Designing a minibinder for UPF0145 protein SAMN05878443_0953

The target is UPF0145 protein SAMN05878443_0953 from Carnobacterium.

Target sequence: MIVTTTESIENFGISSYEGIVFGEVISGINLVKDNDAGLLNKIDERYQKYENILSDSRGVVLEEMKLKAAELGADAIVGVKMDYETLGSDNGMIIVTCSGTAVKVKTFM

Starting minibinder: SSVEELRDLYEERASRLVERVEKSADRASPRRALVILRLARGIVKREYDIMRSFSPEDAEEVRDVYERFDRRLEELIEEAERAQ

Every structure and outcome here is a computed prediction, and none rests on a binding measurement.

1. What does I36L do on the binder's second helix, where isoleucine rests against target L67, A70 and E71? The mutant ranks lower. Leucine reaches the same residues, while binder S24 stops packing against E71. The contacts explain little, though isoleucine's branching may fit this spot better.

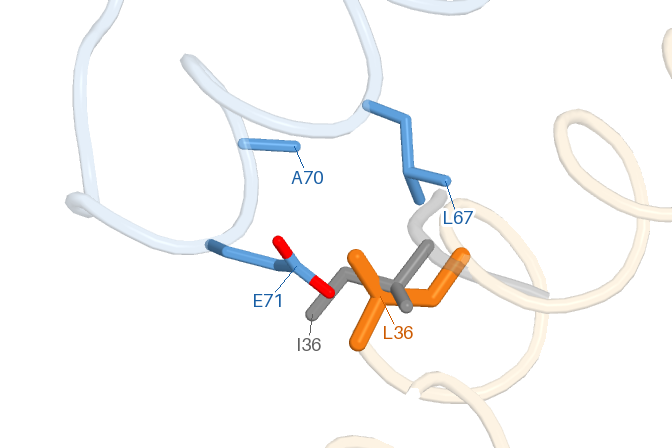
I36L beside target L67, A70 and E71, with the old side chain gray, the new one orange and target residues blue. These views use one predicted model apiece and draw its polar contacts as dashes; only those that persist from model to model count as bonds in the text.

2. Binder R46, on the same helix, lies across target G59 and V60. How does R46N fare? It ranks worse, and no reliable binding pose emerges. Asparagine may be too short to cover the surface that arginine spans.

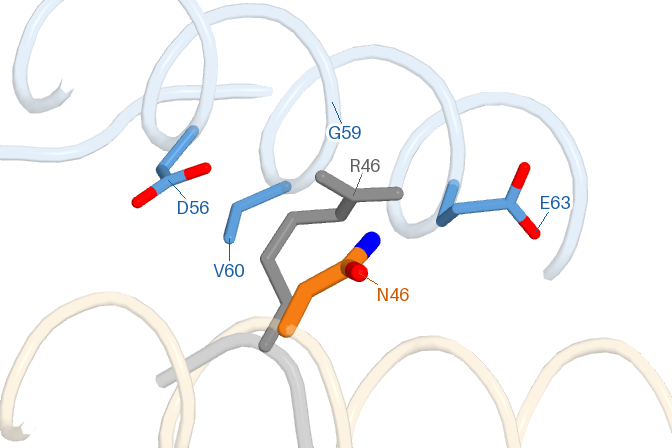
R46N with target D56, G59, V60 and E63.

3. What if R46H replaces that same arginine over target G59 and V60? Binding is predicted to be worse. Histidine keeps both contacts and hydrogen-bonds to target E63, which binder L39 and I43 now also touch. These gains leave the decline unexplained, but arginine's reach and positive charge may suit the acidic surroundings.

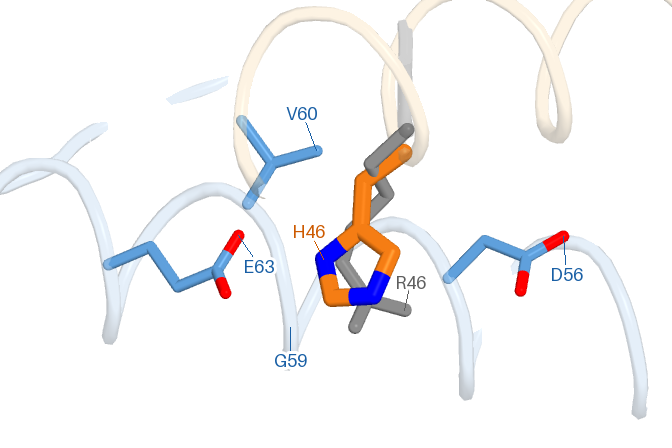
R46H with target D56, G59, V60 and E63.

4. Binder R32, on the second helix, touches target G73 and hydrogen-bonds to its backbone. What follows from R32K? The mutant ranks lower and has no dependable pose. Lysine preserves the charge, so this target loop probably favors arginine's broad, hydrogen-donating guanidinium group.

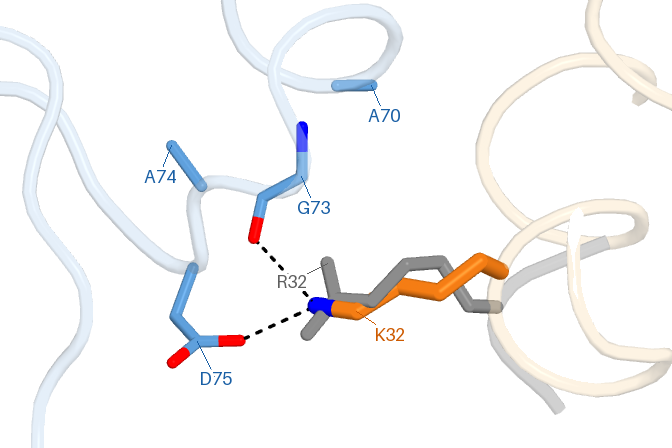
R32K with target A70, G73, A74 and D75.

5. How does I36Y affect the binder's contact with target L67, A70 and E71? A weaker binder is expected, and its placement is uncertain. Since leucine also falls short, the site seems particular about shape, and an aromatic ring may be too bulky.

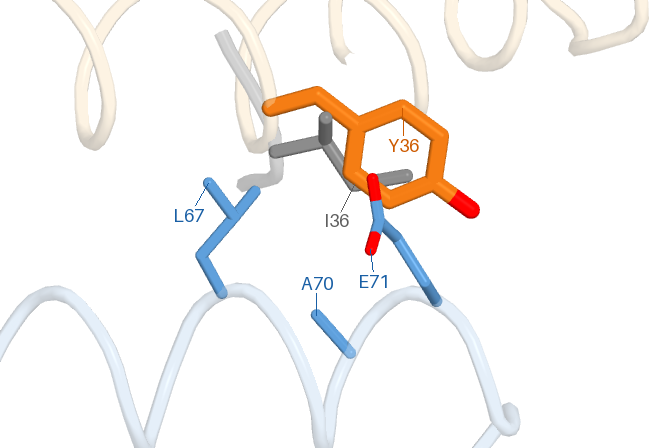
I36Y with target L67, A70 and E71.

6. Farther along the second helix, binder F54 leans on target I53 and forms a backbone hydrogen bond with K49. What does F54M bring? The mutant ranks far higher and becomes the parent sequence. Methionine retains both interactions and also reaches target G28. Its flexible chain probably settles between the target's helix and strand more easily than a rigid ring.

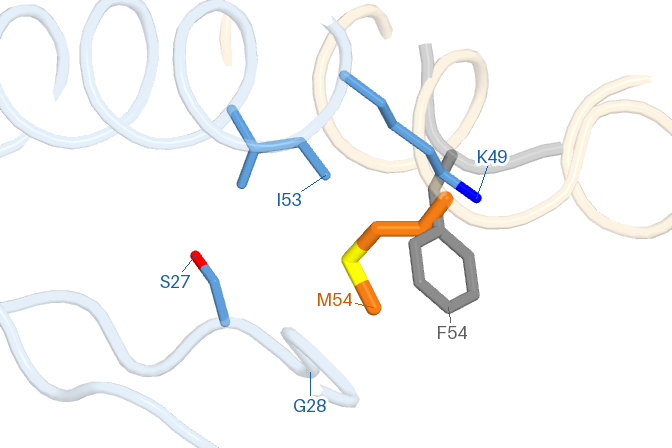
F54M with target S27, G28, K49 and I53.

7. In this parent sequence, binder R32 hydrogen-bonds to the backbone of target A70, G73 and A74. What is the effect of R32E? Predicted binding is far worse, with no credible pose. Glutamate cannot donate those hydrogen bonds, and nearby target D75 may repel it.

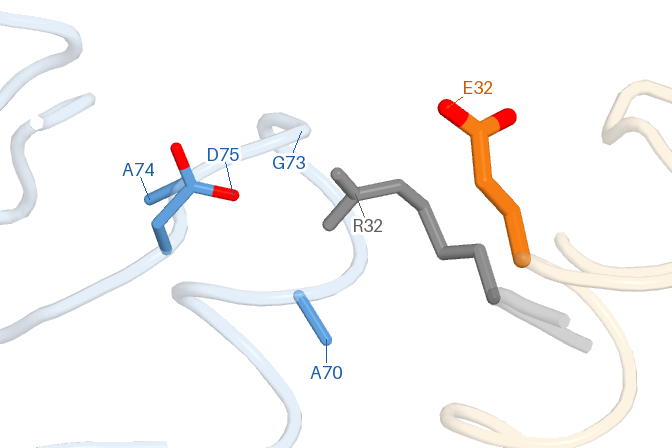
R32E with target A70, G73, A74 and D75.

8. On the second helix, binder I43 touches target E63, E64 and L67, while binder E47 rests on V60, near the like-charged E64. How does I43V+E47H compare? It ranks better, and both substitutions carry forward. Valine keeps E63 and E64 but gives up L67, which binder A40 now meets. Histidine stays on V60 and hydrogen-bonds to E64. Other contacts shift too, including the loss of a salt bridge between binder R46 and target E63. Relief of charge repulsion is a plausible reason, but neither substitution is tested alone.

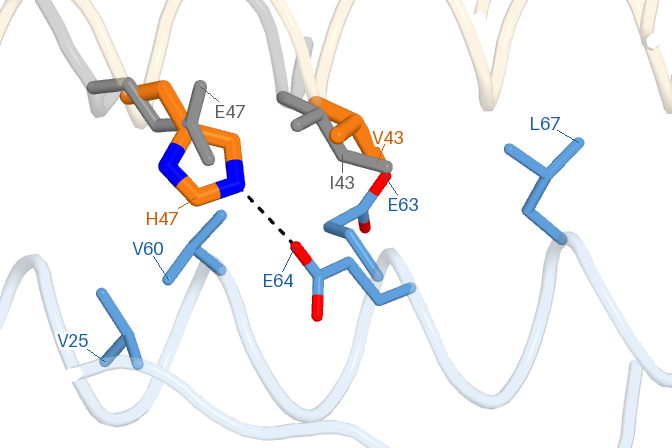
I43V+E47H with target V25, V60, E63, E64 and L67.

9. What happens with I50L, at a second-helix binder position touching target D56 and V60? The mutant is expected to be a stronger binder and takes over as the parent sequence. Leucine adds target V25, I53 and S57, while binder V43 regains L67 and binder R46 recovers its E63 salt bridge. Branching farther from the backbone probably lets leucine reach deeper into this partly hydrophobic patch.

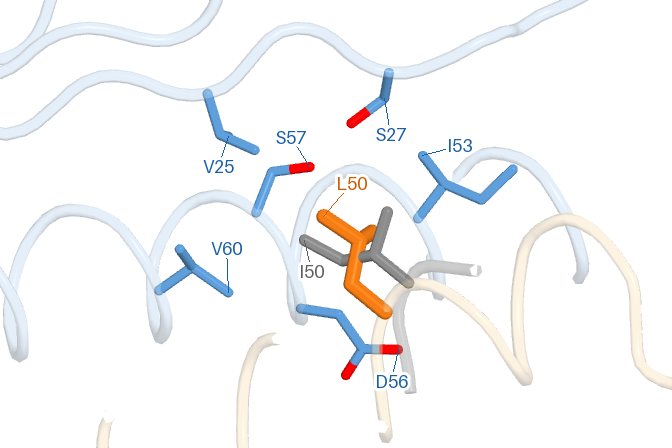
I50L with target V25, S27, I53, D56, S57 and V60.

10. Binder A28 sits in a loop and makes no lasting contact with the target. Does A28G matter? The ranking is about the same, and the parent sequence stays. Glycine likewise makes no steady contact. Binder R32 loses its bonds to target A74 and D75, which suggests that these are not essential.

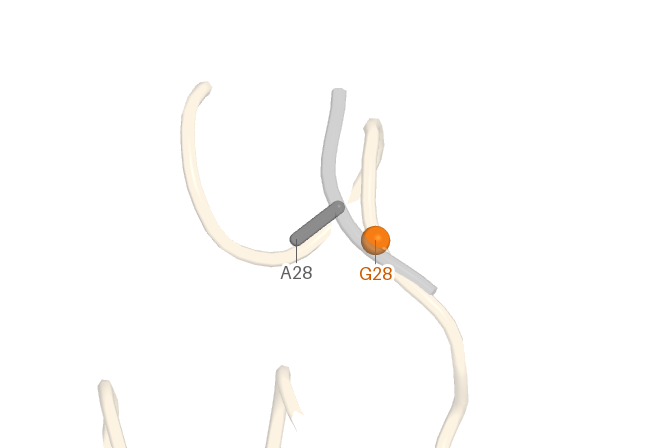
A28G, with no target residue near enough to be drawn.

11. Binder R20, on the first helix, forms a salt bridge with target E71, while binder R32 bonds to G73, A74 and D75. How does R20Y+R32Y rank? Far lower, and without a trustworthy pose. Removing both positive charges probably undermines the hold on this acidic region, though the pair cannot show either substitution's share.

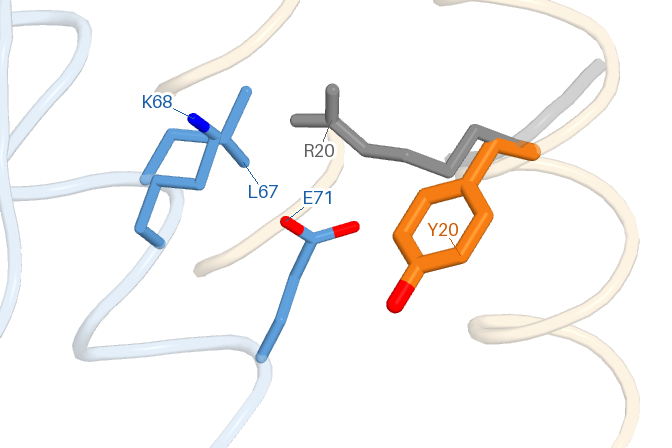
R20Y from the double mutant, laid onto the earlier design's pose, with target L67, K68 and E71.

12. Binder S24, on the first helix, hydrogen-bonds to target E71, and binder R46 covers G59 and V60 while pairing with E63. What comes of S24R+R46E? The mutant is predicted to bind far worse, and no pose is convincing. Glutamate facing target E63 is a likely cause, consistent with the other losses at position 46, but S24R may contribute.

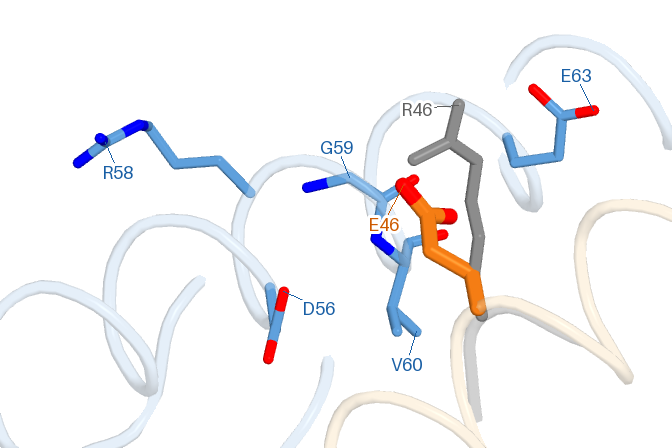
R46E from the double mutant, laid onto the earlier design's pose, with target D56, R58, G59, V60 and E63.

13. Where does S24K leave the binder, given serine's hydrogen bond to target E71? It ranks about level with the parent sequence and is not adopted. Lysine touches E71 without the hydrogen bond or a new salt bridge, so that bond appears dispensable.

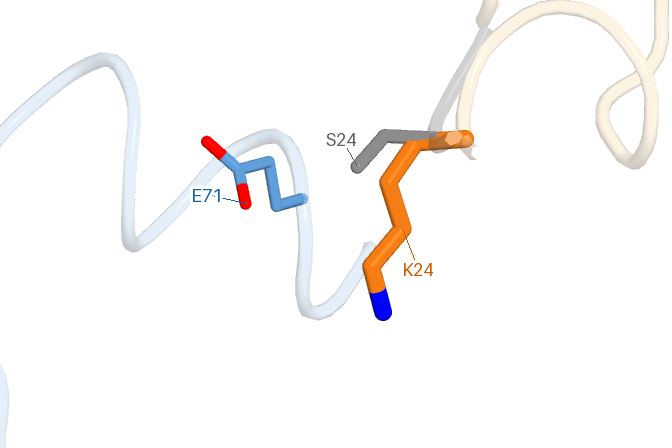
S24K with target E71.

14. Binder L39, on the second helix, sits against target K66 and L67. What difference does L39I make? Predicted binding is essentially unchanged, so leucine stays. Isoleucine keeps both contacts and adds target E63. Either aliphatic shape seems adequate here.

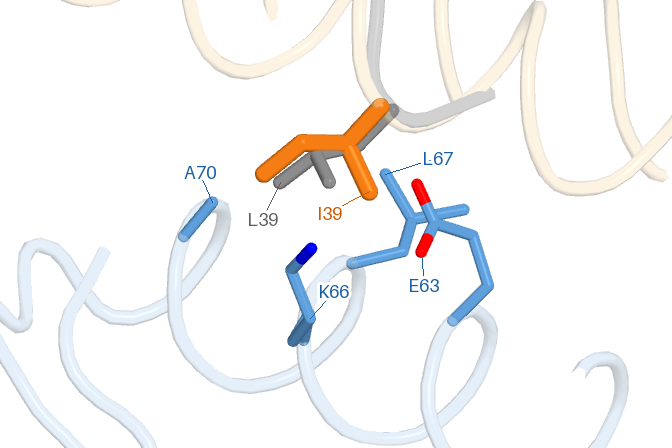
L39I with target E63, K66, L67 and A70.

15. What does R32Y do alone, replacing the binder arginine that bonds to target G73, A74 and D75? It ranks far worse. The binder shifts, and tyrosine only grazes target L87. Binder L50 loses target V25, and binder M54 loses its backbone bond to K49. Arginine apparently helps position the whole helix, and this substitution could by itself account for the drop with R20Y+R32Y.

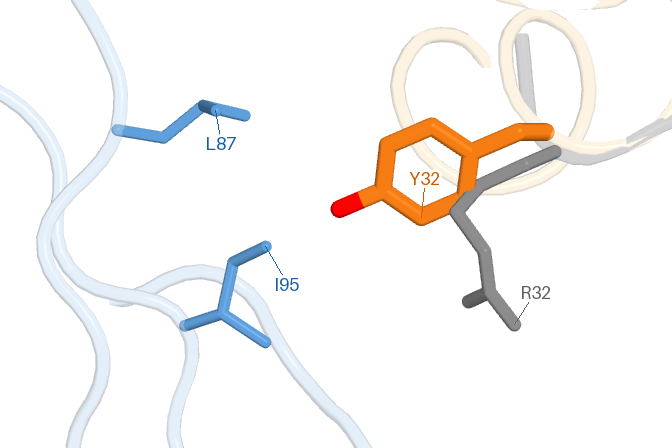
R32Y with target L87 and I95, the old binder laid onto the new pose.

16. How does the binder respond to L39F, where leucine meets target K66 and L67? The mutant ranks lower. Phenylalanine adds target M1 and A70, but binder R32 loses its bonds to A74 and D75, and binder L50 loses S57. Since A28G tolerates the same R32 losses, the likelier cause is a bulky ring disturbing how the helix sits.

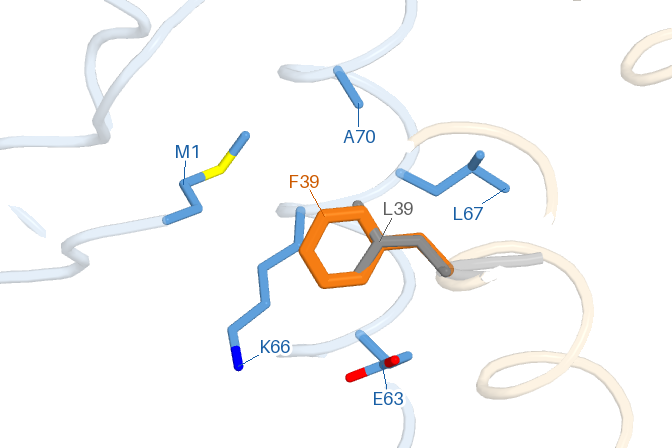
L39F with target M1, E63, K66, L67 and A70.

The best design carries I43V+E47H+I50L+F54M and ranks far higher than the start, with a confidently predicted interface.

Final minibinder: SSVEELRDLYEERASRLVERVEKSADRASPRRALVILRLARGVVKRHYDLMRSMSPEDAEEVRDVYERFDRRLEELIEEAERAQ

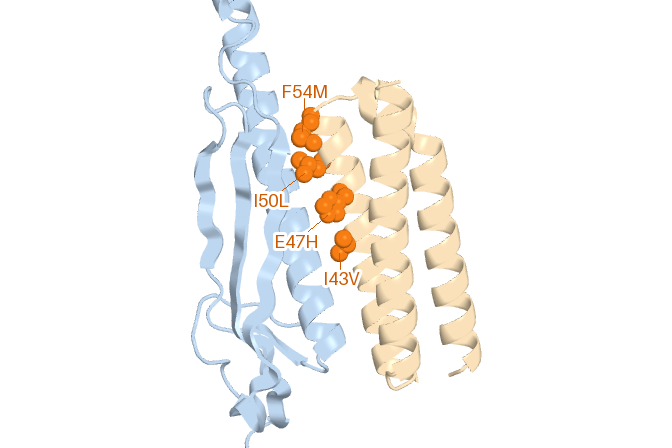
The final complex, with the target pale blue, the binder pale orange and side chains that differ from the start as orange spheres.

The predictions favor a binder that lays its second helix along the target helix running from K49 to E71. At one end, flexible M54 and aliphatic L50 on the binder fit the region around target V25, S27, I53 and V60. In the middle, binder R46 covers target G59 and V60 and pairs with E63, while binder V43 and H47, favored as a pair, meet target E64 without a negative charge. Toward the other end, binder position 39 accepts leucine or isoleucine against target K66 and L67, position 36 prefers isoleucine against A70 and E71, and position 32 needs arginine at the target's G73 loop.

From the first helix, binder V21 touches target L67 and binder R20 pairs with E71, though neither is tested alone. Binder position 24 tolerates lysine, and position 28 tolerates glycine. The predictions argue against replacing R32 or R46, placing acidic side chains opposite the target's acidic residues, and using large aromatic rings at binder positions 36, 39 and 54.